Substitutions in an antibody Fv against a Kouleothrix monooxygenase

The target was the antibiotic biosynthesis monooxygenase from Kouleothrix sp.

Target sequence: MIALTVSIEVLPEHIDAFIAATLANAHGARSEPGNLRFDVLRAEDNPQHFTLYEVYASAEALAAHRETPHYQRWLADVTPWMARPRTRVISQLLFFGDAAIH

Starting Fv, with heavy (HC) and light (LC) chains each numbered sequentially: VH: QVQLQQSGAELVKPGASVKLSCTPSGFSDSFGSVQWVKQRPEQGLEWIGRIYIRLRDTKYDPKFQGKATITADTSSNTAYLQLSSLTSEDTAVYYCASANLLEGRYNVLEYWGQGTTVTVSS VL: DIEMTQSPSSLGVSVGEKVTMSCKSSQNLLSLENGKYSLAWYQQKPGQSPKLLIYWASTRESGVPDRFTGTGSGTDFTLTISSVKAEDLAVYYCQQTLQLPLTFGAGTKLELK

Modelled complex:
Amino acid sequence: MIALTVSIEVLPEHIDAFIAATLANAHGARSEPGNLRFDVLRAEDNPQHFTLYEVYASAEALAAHRETPHYQRWLADVTPWMARPRTRVISQLLFFGDAAIH
Amino acid sequence: QVQLQQSGAELVKPGASVKLSCTPSGFSDSFGSVQWVKQRPEQGLEWIGRIYIRLRDTKYDPKFQGKATITADTSSNTAYLQLSSLTSEDTAVYYCASANLLEGRYNVLEYWGQGTTVTVSS
Amino acid sequence: DIEMTQSPSSLGVSVGEKVTMSCKSSQNLLSLENGKYSLAWYQQKPGQSPKLLIYWASTRESGVPDRFTGTGSGTDFTLTISSVKAEDLAVYYCQQTLQLPLTFGAGTKLELK
Repeated sequence: MIALTVSIEVLPEHIDAFIAATLANAHGARSEPGNLRFDVLRAEDNPQHFTLYEVYASAEALAAHRETPHYQRWLADVTPWMARPRTRVISQLLFFGDAAIH
Repeated sequence: QVQLQQSGAELVKPGASVKLSCTPSGFSDSFGSVQWVKQRPEQGLEWIGRIYIRLRDTKYDPKFQGKATITADTSSNTAYLQLSSLTSEDTAVYYCASANLLEGRYNVLEYWGQGTTVTVSS
Repeated sequence: DIEMTQSPSSLGVSVGEKVTMSCKSSQNLLSLENGKYSLAWYQQKPGQSPKLLIYWASTRESGVPDRFTGTGSGTDFTLTISSVKAEDLAVYYCQQTLQLPLTFGAGTKLELK
């Protein structure tokens, strides 16, 4: 399993559009057989700052995600709305907590 | 060490089919693609397609659809290239190659097999 | 499809000479994913498989000598060999790595005089 953490700063005038596009990508990603988690987080103390936390079953699953139409559409739409290039960290999963909250 | 071992040379007649194999070894979890490249005698390189072995996810260059079929056997970690309705245009060396999938280099062909020569003659 | 055009088709050089070869793409190779130019260079010696030299336009693959330098941006890219050795006799291919189908240039053949 592979984890991906993405940090994004969004231009203030594009926040609502960014959220809509990112939630659409999140729903697309969750339909991929190799995606195990896709969380979209907005910082409380900096509403322009977002974190995506993603988990994939394998390197192939992450590569396949980047080739999907929903990811490519997201990337094309949101890139001009970023204040700076996003940062990405790929991590080994040392512990995978329960995903479900009832 | 990552290695890509390809099957041996093929001498075949026009109209026949051939199935080539590529077996990766020494792979870490960061490698899992097999990409196929054609090189006709004294000519350049043409990308045919790729498979993500564990997903059995394939993509082709449209000009090879109908000619080439890429498959995999996950139990043997082997990818296959089948070429159908062979003509003299299919006489070439066929390479398999692989990429590091974790570093945004998934289309960069870092490792190459030794190539398989297919000769189509009457 | 992204077309890749290499020039010259062949190039005669002496040992120790500096050489450059050109690769041009029909469209910008900047990846929105990582901000890198999606271009690779390969060396193919006679009777051998291609070998990766450069990726992301300018990053040398591990074990590639410092005399090989990739430069360029947008649609225009250059491979430079600062001081040619006899072992550099090969065909050099560029390849765009931005999108499927992957496409290669026709190659530049480096020959010793």

None of these binders was made or assayed, so every structure and binding effect is a prediction.

1. In the candidate with HC G32S and HC R50Y, predicted binding was far weaker than in the starting design, which served as the baseline. HC R50 in CDR-H2 had formed a salt bridge with target E67, while HC G32 in CDR-H1 had only grazed target E60. The candidate could not be placed reliably on the target, so its contacts were unknown. Tyrosine cannot replace the positive charge of arginine, a plausible cause of the loss, although the serine may also have contributed.

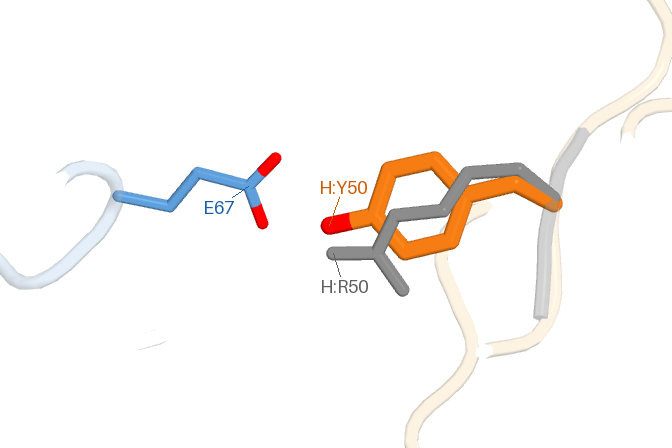
HC R50Y beside target E67, overlaid on the baseline pose, with the old side chain in gray, the new one in orange and the target in blue. Only one of the repeated predictions is pictured each time, with dashes for its possible hydrogen bonds; the discussion ignores those that don't recur across predictions.

2. The candidate with HC L101K and LC L32S showed greatly reduced binding in the prediction. HC L101 in CDR-H3 had rested against target A59, E60 and A63. LC L32 in CDR-L1 had lain against target L75 and made a backbone hydrogen bond to target R86. No dependable pose emerged after the substitutions. Both put polar side chains where leucines had covered largely nonpolar surface, so either could have removed useful hydrophobic contact.

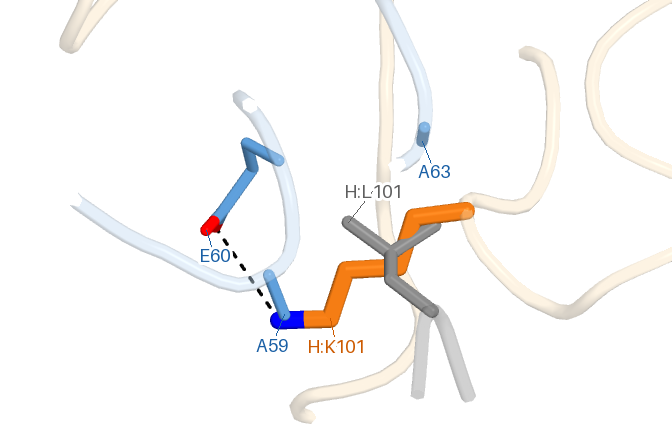
HC L101K with target A59, E60 and A63.

3. HC Y52N with HC R54Y yielded a binder expected to grip the target far less firmly than the baseline. In CDR-H2, HC Y52 had spread across target E60, A63, A64 and E67 and hydrogen-bonded to the last of these. HC R54 had leaned on target E60 and formed a salt bridge with it. The new binding geometry was uncertain, but asparagine seemed too small to cover that helical face, and tyrosine offered the glutamate no opposite charge.

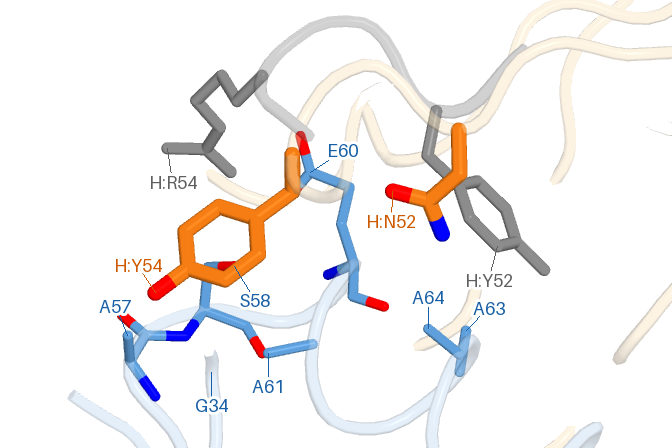
HC Y52N and HC R54Y overlaid on the baseline pose, with nearby target residues including E60, A63 and A64.

4. With HC L55F and HC Y106W, computed binding weakened sharply. HC L55 in CDR-H2 had contacted target E60, and HC Y106 in CDR-H3 had sat against target A63 and R66. Both substitutions added bulk at positions already touching the target. Crowding was therefore a reasonable guess, though there was no trustworthy pose in which to check it.

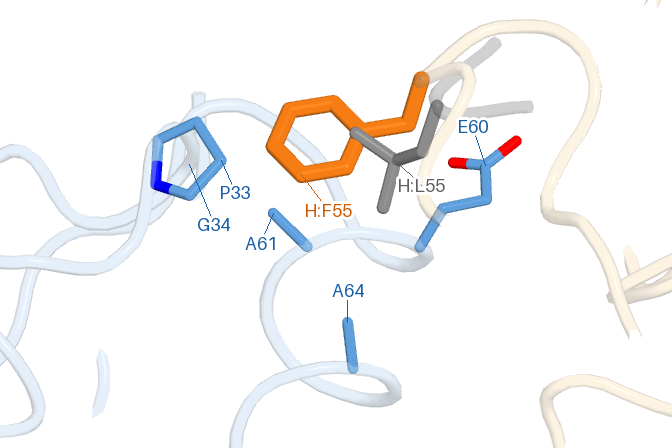
HC L55F with target P33, G34, E60, A61 and A64.

5. Put simply, HC R54A and HC L101G made the modelled binder stick much less tightly. The alanine lost the salt bridge to target E60 and hardly reached that residue. The glycine only skimmed target A59, L62 and A63, where leucine had fitted closely against the helix. A like-charge approach between HC D57 and target E67 also disappeared, but any relief was apparently too small to offset trimming two contacting side chains.

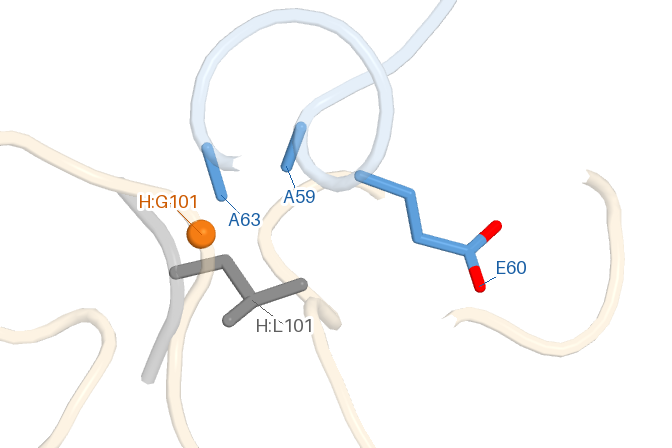
HC L101G with target A59, E60 and A63.

6. For HC L55F with LC E33Q, the predicted interface was far worse than that of the baseline. LC E33 in CDR-L1 had formed salt bridges with target R66 and R88, along with a backbone hydrogen bond to target R86. Glutamine has a similar shape but no charge, which probably suited this arginine cluster poorly. However, the candidate had no reliable pose, and the phenylalanine replacing HC L55 beside target E60 had also appeared in candidate 4, so it remained suspect too.

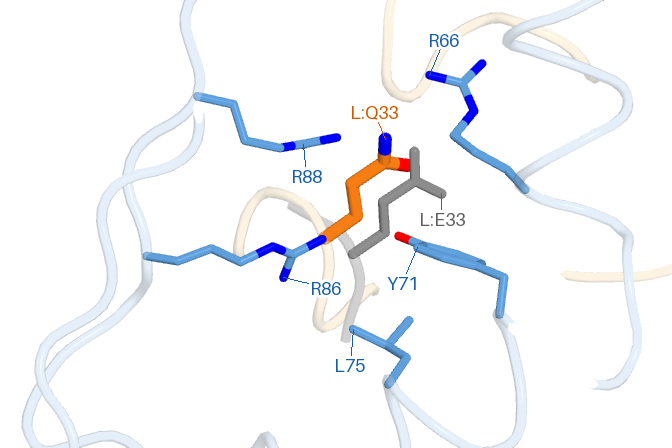
LC E33Q overlaid on the baseline pose, with target R66, Y71, L75, R86 and R88.

7. In the candidate with HC I53A and HC Y106V, predicted binding was stronger than in the baseline. HC I53 in CDR-H2 had made no consistent contact, whereas the alanine formed a backbone hydrogen bond to target E60. The valine gave up the tyrosine's packing against target A63 and R66, only brushing the former. HC L101 also lost its packing against target A63, and the unfavorable approach of HC D57 to target E67 vanished. The smaller side chains may have let CDR-H2 settle better against the helix, although their effects could not be separated. Both substitutions entered the baseline.

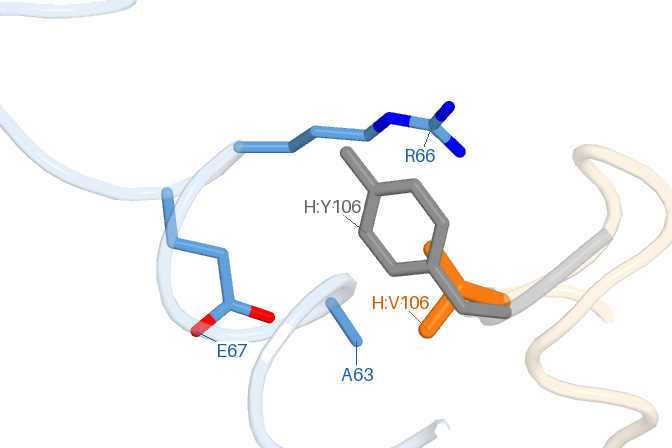
HC Y106V with target A63, R66 and E67.

8. The candidate with LC E33D and LC L100F showed improved predicted binding. In the updated baseline, LC E33 had formed salt bridges with target R66, R86 and R88, a hydrogen bond to target Y71, and backbone hydrogen bonds to target R86 and R88. The shorter aspartate let go of target R66 but kept the rest. In CDR-L3, the phenylalanine packed against target E67, which leucine had scarcely reached. The gain could have come from the broader ring, from a less flexible acid in the arginine cluster, or from both. Both substitutions were carried forward.

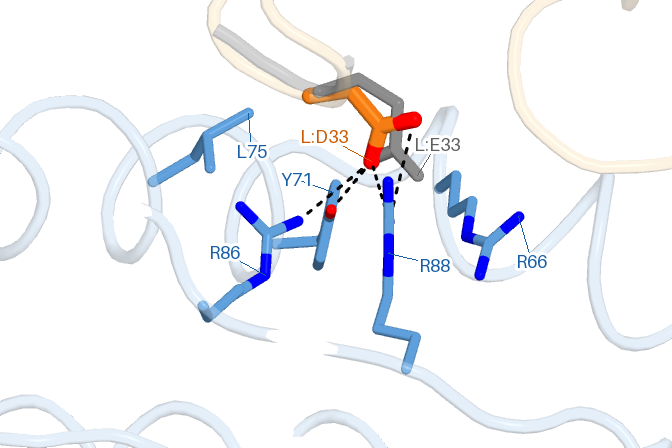
LC E33D with target R66, Y71, L75, R86 and R88.

9. HC D29I with LC D33E yielded a binder predicted to hold the target far less firmly than the new baseline. In CDR-H1, HC position 29 exchanged a glancing contact with target A59 for one with target E60, and HC R54 stopped packing against target E60. The restored LC glutamate regained its packing and salt bridge with target R66. An extra salt bridge was thus no guarantee of a better design, and the disturbance around target E60 may have mattered more.

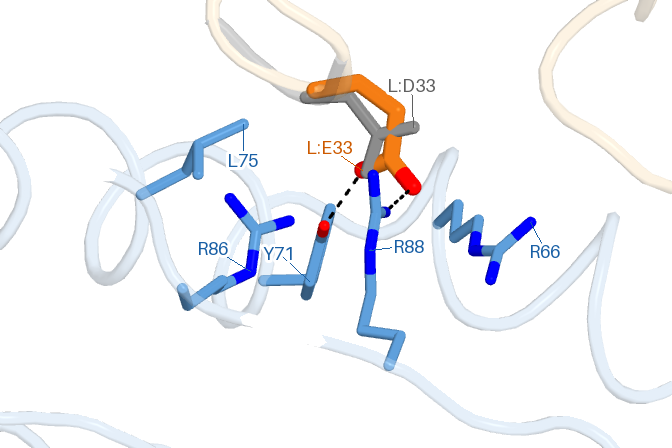
LC D33E with target R66, Y71, L75, R86 and R88.

10. With HC D29I and HC G104L, modelled binding weakened. HC G104 in CDR-H3 had lacked a steady contact, and the leucine now lay against target R88. The isoleucine again only grazed target E60, and HC R54 again lost its packing there. Because this loss accompanied both HC D29I candidates, the aspartate may have helped to position CDR-H2 indirectly.

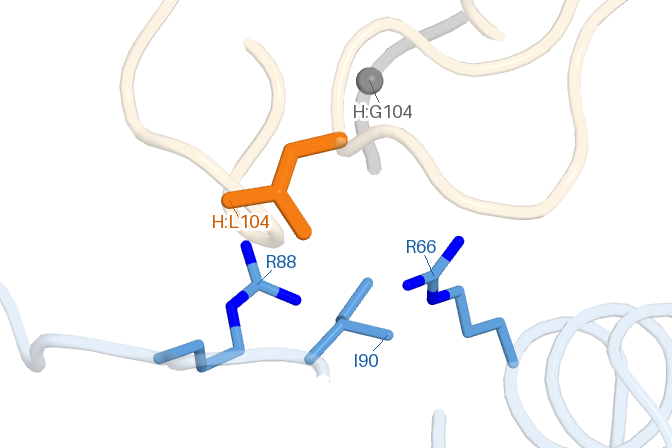
HC G104L with target R66, R88 and I90.

11. In short, HC E103H and LC D33E were predicted to make the binder stick less tightly. Neither residue at HC position 103 in CDR-H3 touched the target consistently. The LC glutamate reached target R66 again but lost the backbone hydrogen bond to target R86, while HC L55 lost one that it had made to target E60 in the baseline. These losses could account for the decline, though an indirect effect of the histidine remained possible.

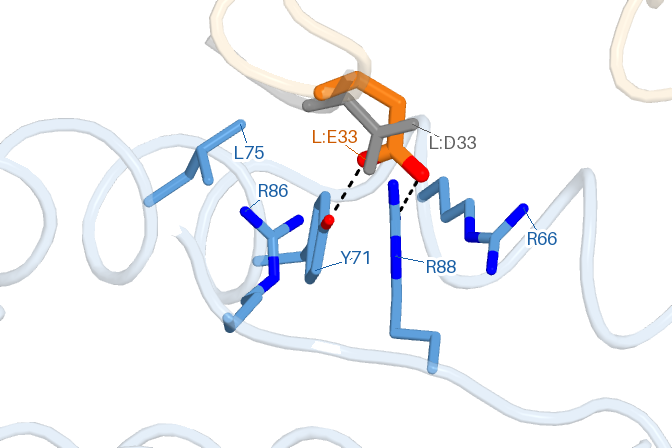
LC D33E among target R66, Y71, L75, R86 and R88.

12. For HC S33A with LC D33E, the computed interface was worse than that of the baseline. HC S33 in CDR-H1 had lightly touched target E60, and the alanine made no steady contact. The LC glutamate once more gained target R66 and lost the backbone hydrogen bond to target R86. Its poor showing with three different partners suggested that aspartate fitted this site better, although none of those candidates isolated the substitution.

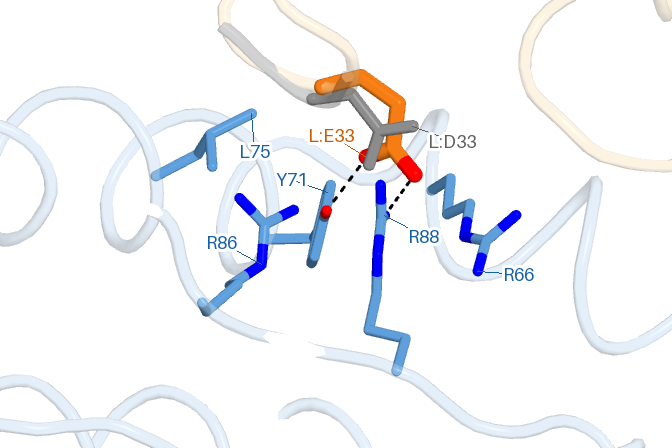
LC D33E beside target R66, Y71, L75, R86 and R88.

13. In the candidate with HC L55W and LC F100V, binding was expected to be far weaker than in the baseline. HC L55 had both packed against target E60 and made a backbone hydrogen bond to it, while LC F100 had covered target E67. The new contacts could not be assigned with confidence. Tryptophan may have crowded CDR-H2, and valine was probably too short to replace the phenylalanine ring.

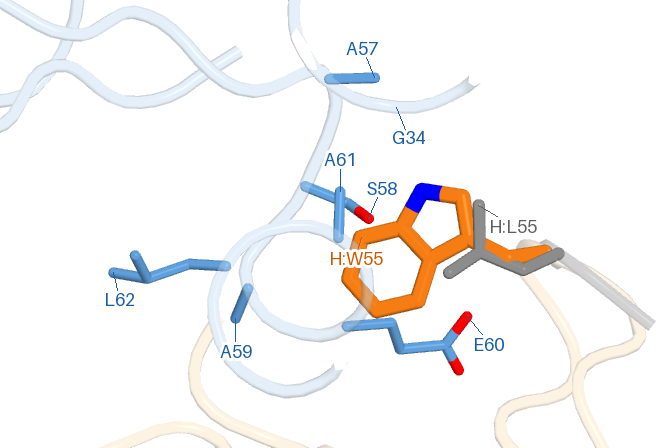
HC L55W overlaid on the baseline pose, with target G34 and A57 through L62.

14. The candidate with HC L55W and LC N34R showed sharply reduced computed binding. LC N34 in CDR-L1 had been in marginal contact with target R88, so an arginine there risked charge repulsion, though no convincing pose was available to show it. Every candidate with an aromatic residue at HC position 55 had fared much worse, suggesting limited room beside target E60, but each had also carried a second substitution.

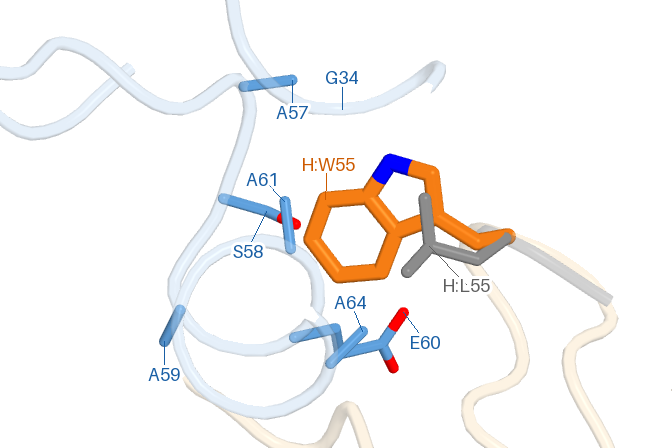
HC L55W overlaid on the baseline pose, with target G34, A57 through A61, and A64.

15. HC R50F with HC R54K yielded a binder predicted to grip far less firmly than the baseline. HC R50 had still paired with target E67, whereas HC R54 had by now engaged target E60 through packing and a backbone hydrogen bond. The candidate's position on the target was unresolved. As in candidate 1, an uncharged ring at HC position 50 could not preserve the salt bridge. Lysine kept the charge at HC position 54 but may have packed differently.

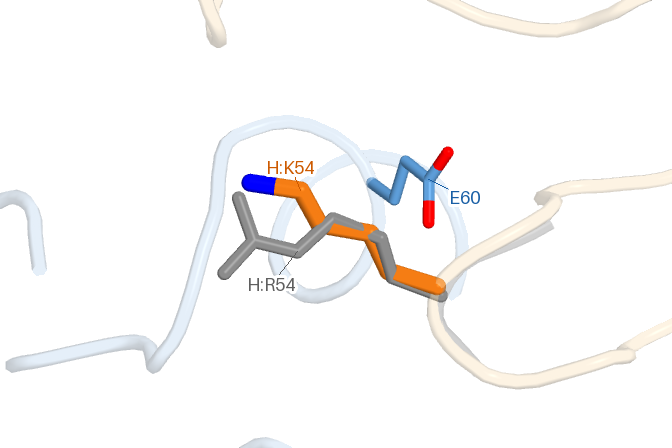
HC R54K overlaid on the baseline pose, with target E60.

The best design was candidate 8, which carried HC I53A, HC Y106V, LC E33D and LC L100F. Its predicted binding was far better than that of the starting design, and its interface was modelled with moderate confidence.

Final sequence: VH: QVQLQQSGAELVKPGASVKLSCTPSGFSDSFGSVQWVKQRPEQGLEWIGRIYARLRDTKYDPKFQGKATITADTSSNTAYLQLSSLTSEDTAVYYCASANLLEGRVNVLEYWGQGTTVTVSS VL: DIEMTQSPSSLGVSVGEKVTMSCKSSQNLLSLDNGKYSLAWYQQKPGQSPKLLIYWASTRESGVPDRFTGTGSGTDFTLTISSVKAEDLAVYYCQQTLQFPLTFGAGTKLELK

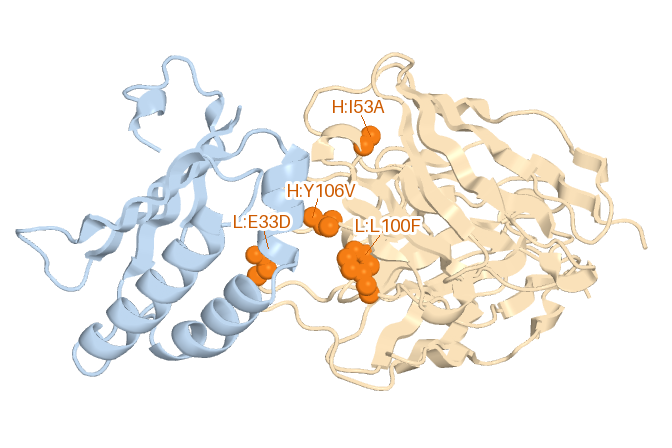
The final complex, with the target in pale blue, the binder in pale orange and the side chains that differ from the start as orange spheres.

The predictions favored a binder that matched an acidic helical face and a neighboring arginine cluster. On the helix, target E67 was met by the positive charge of HC R50, a hydrogen bond from the broadly packed HC Y52, and the ring of LC F100. Target E60 took backbone hydrogen bonds from HC A53, R54 and L55. At the cluster, the favored residue was a short acid, LC D33, engaging target Y71, R86 and R88. Leucines supplied further packing, with HC L101 against target A59 and E60, HC L102 against target I90, and LC L32 against target L75.

Small side chains at HC positions 53 and 106 were favored together. The predictions argued against aromatic residues at HC positions 50 and 55, replacing HC D29, Y52 or R54, and stripping hydrophobic bulk from HC L101, LC L32 or LC F100. They also discouraged neutralizing or lengthening the acid at LC position 33, or placing a positive charge beside it. Since all substitutions came in pairs, each preference at a single position remained an inference.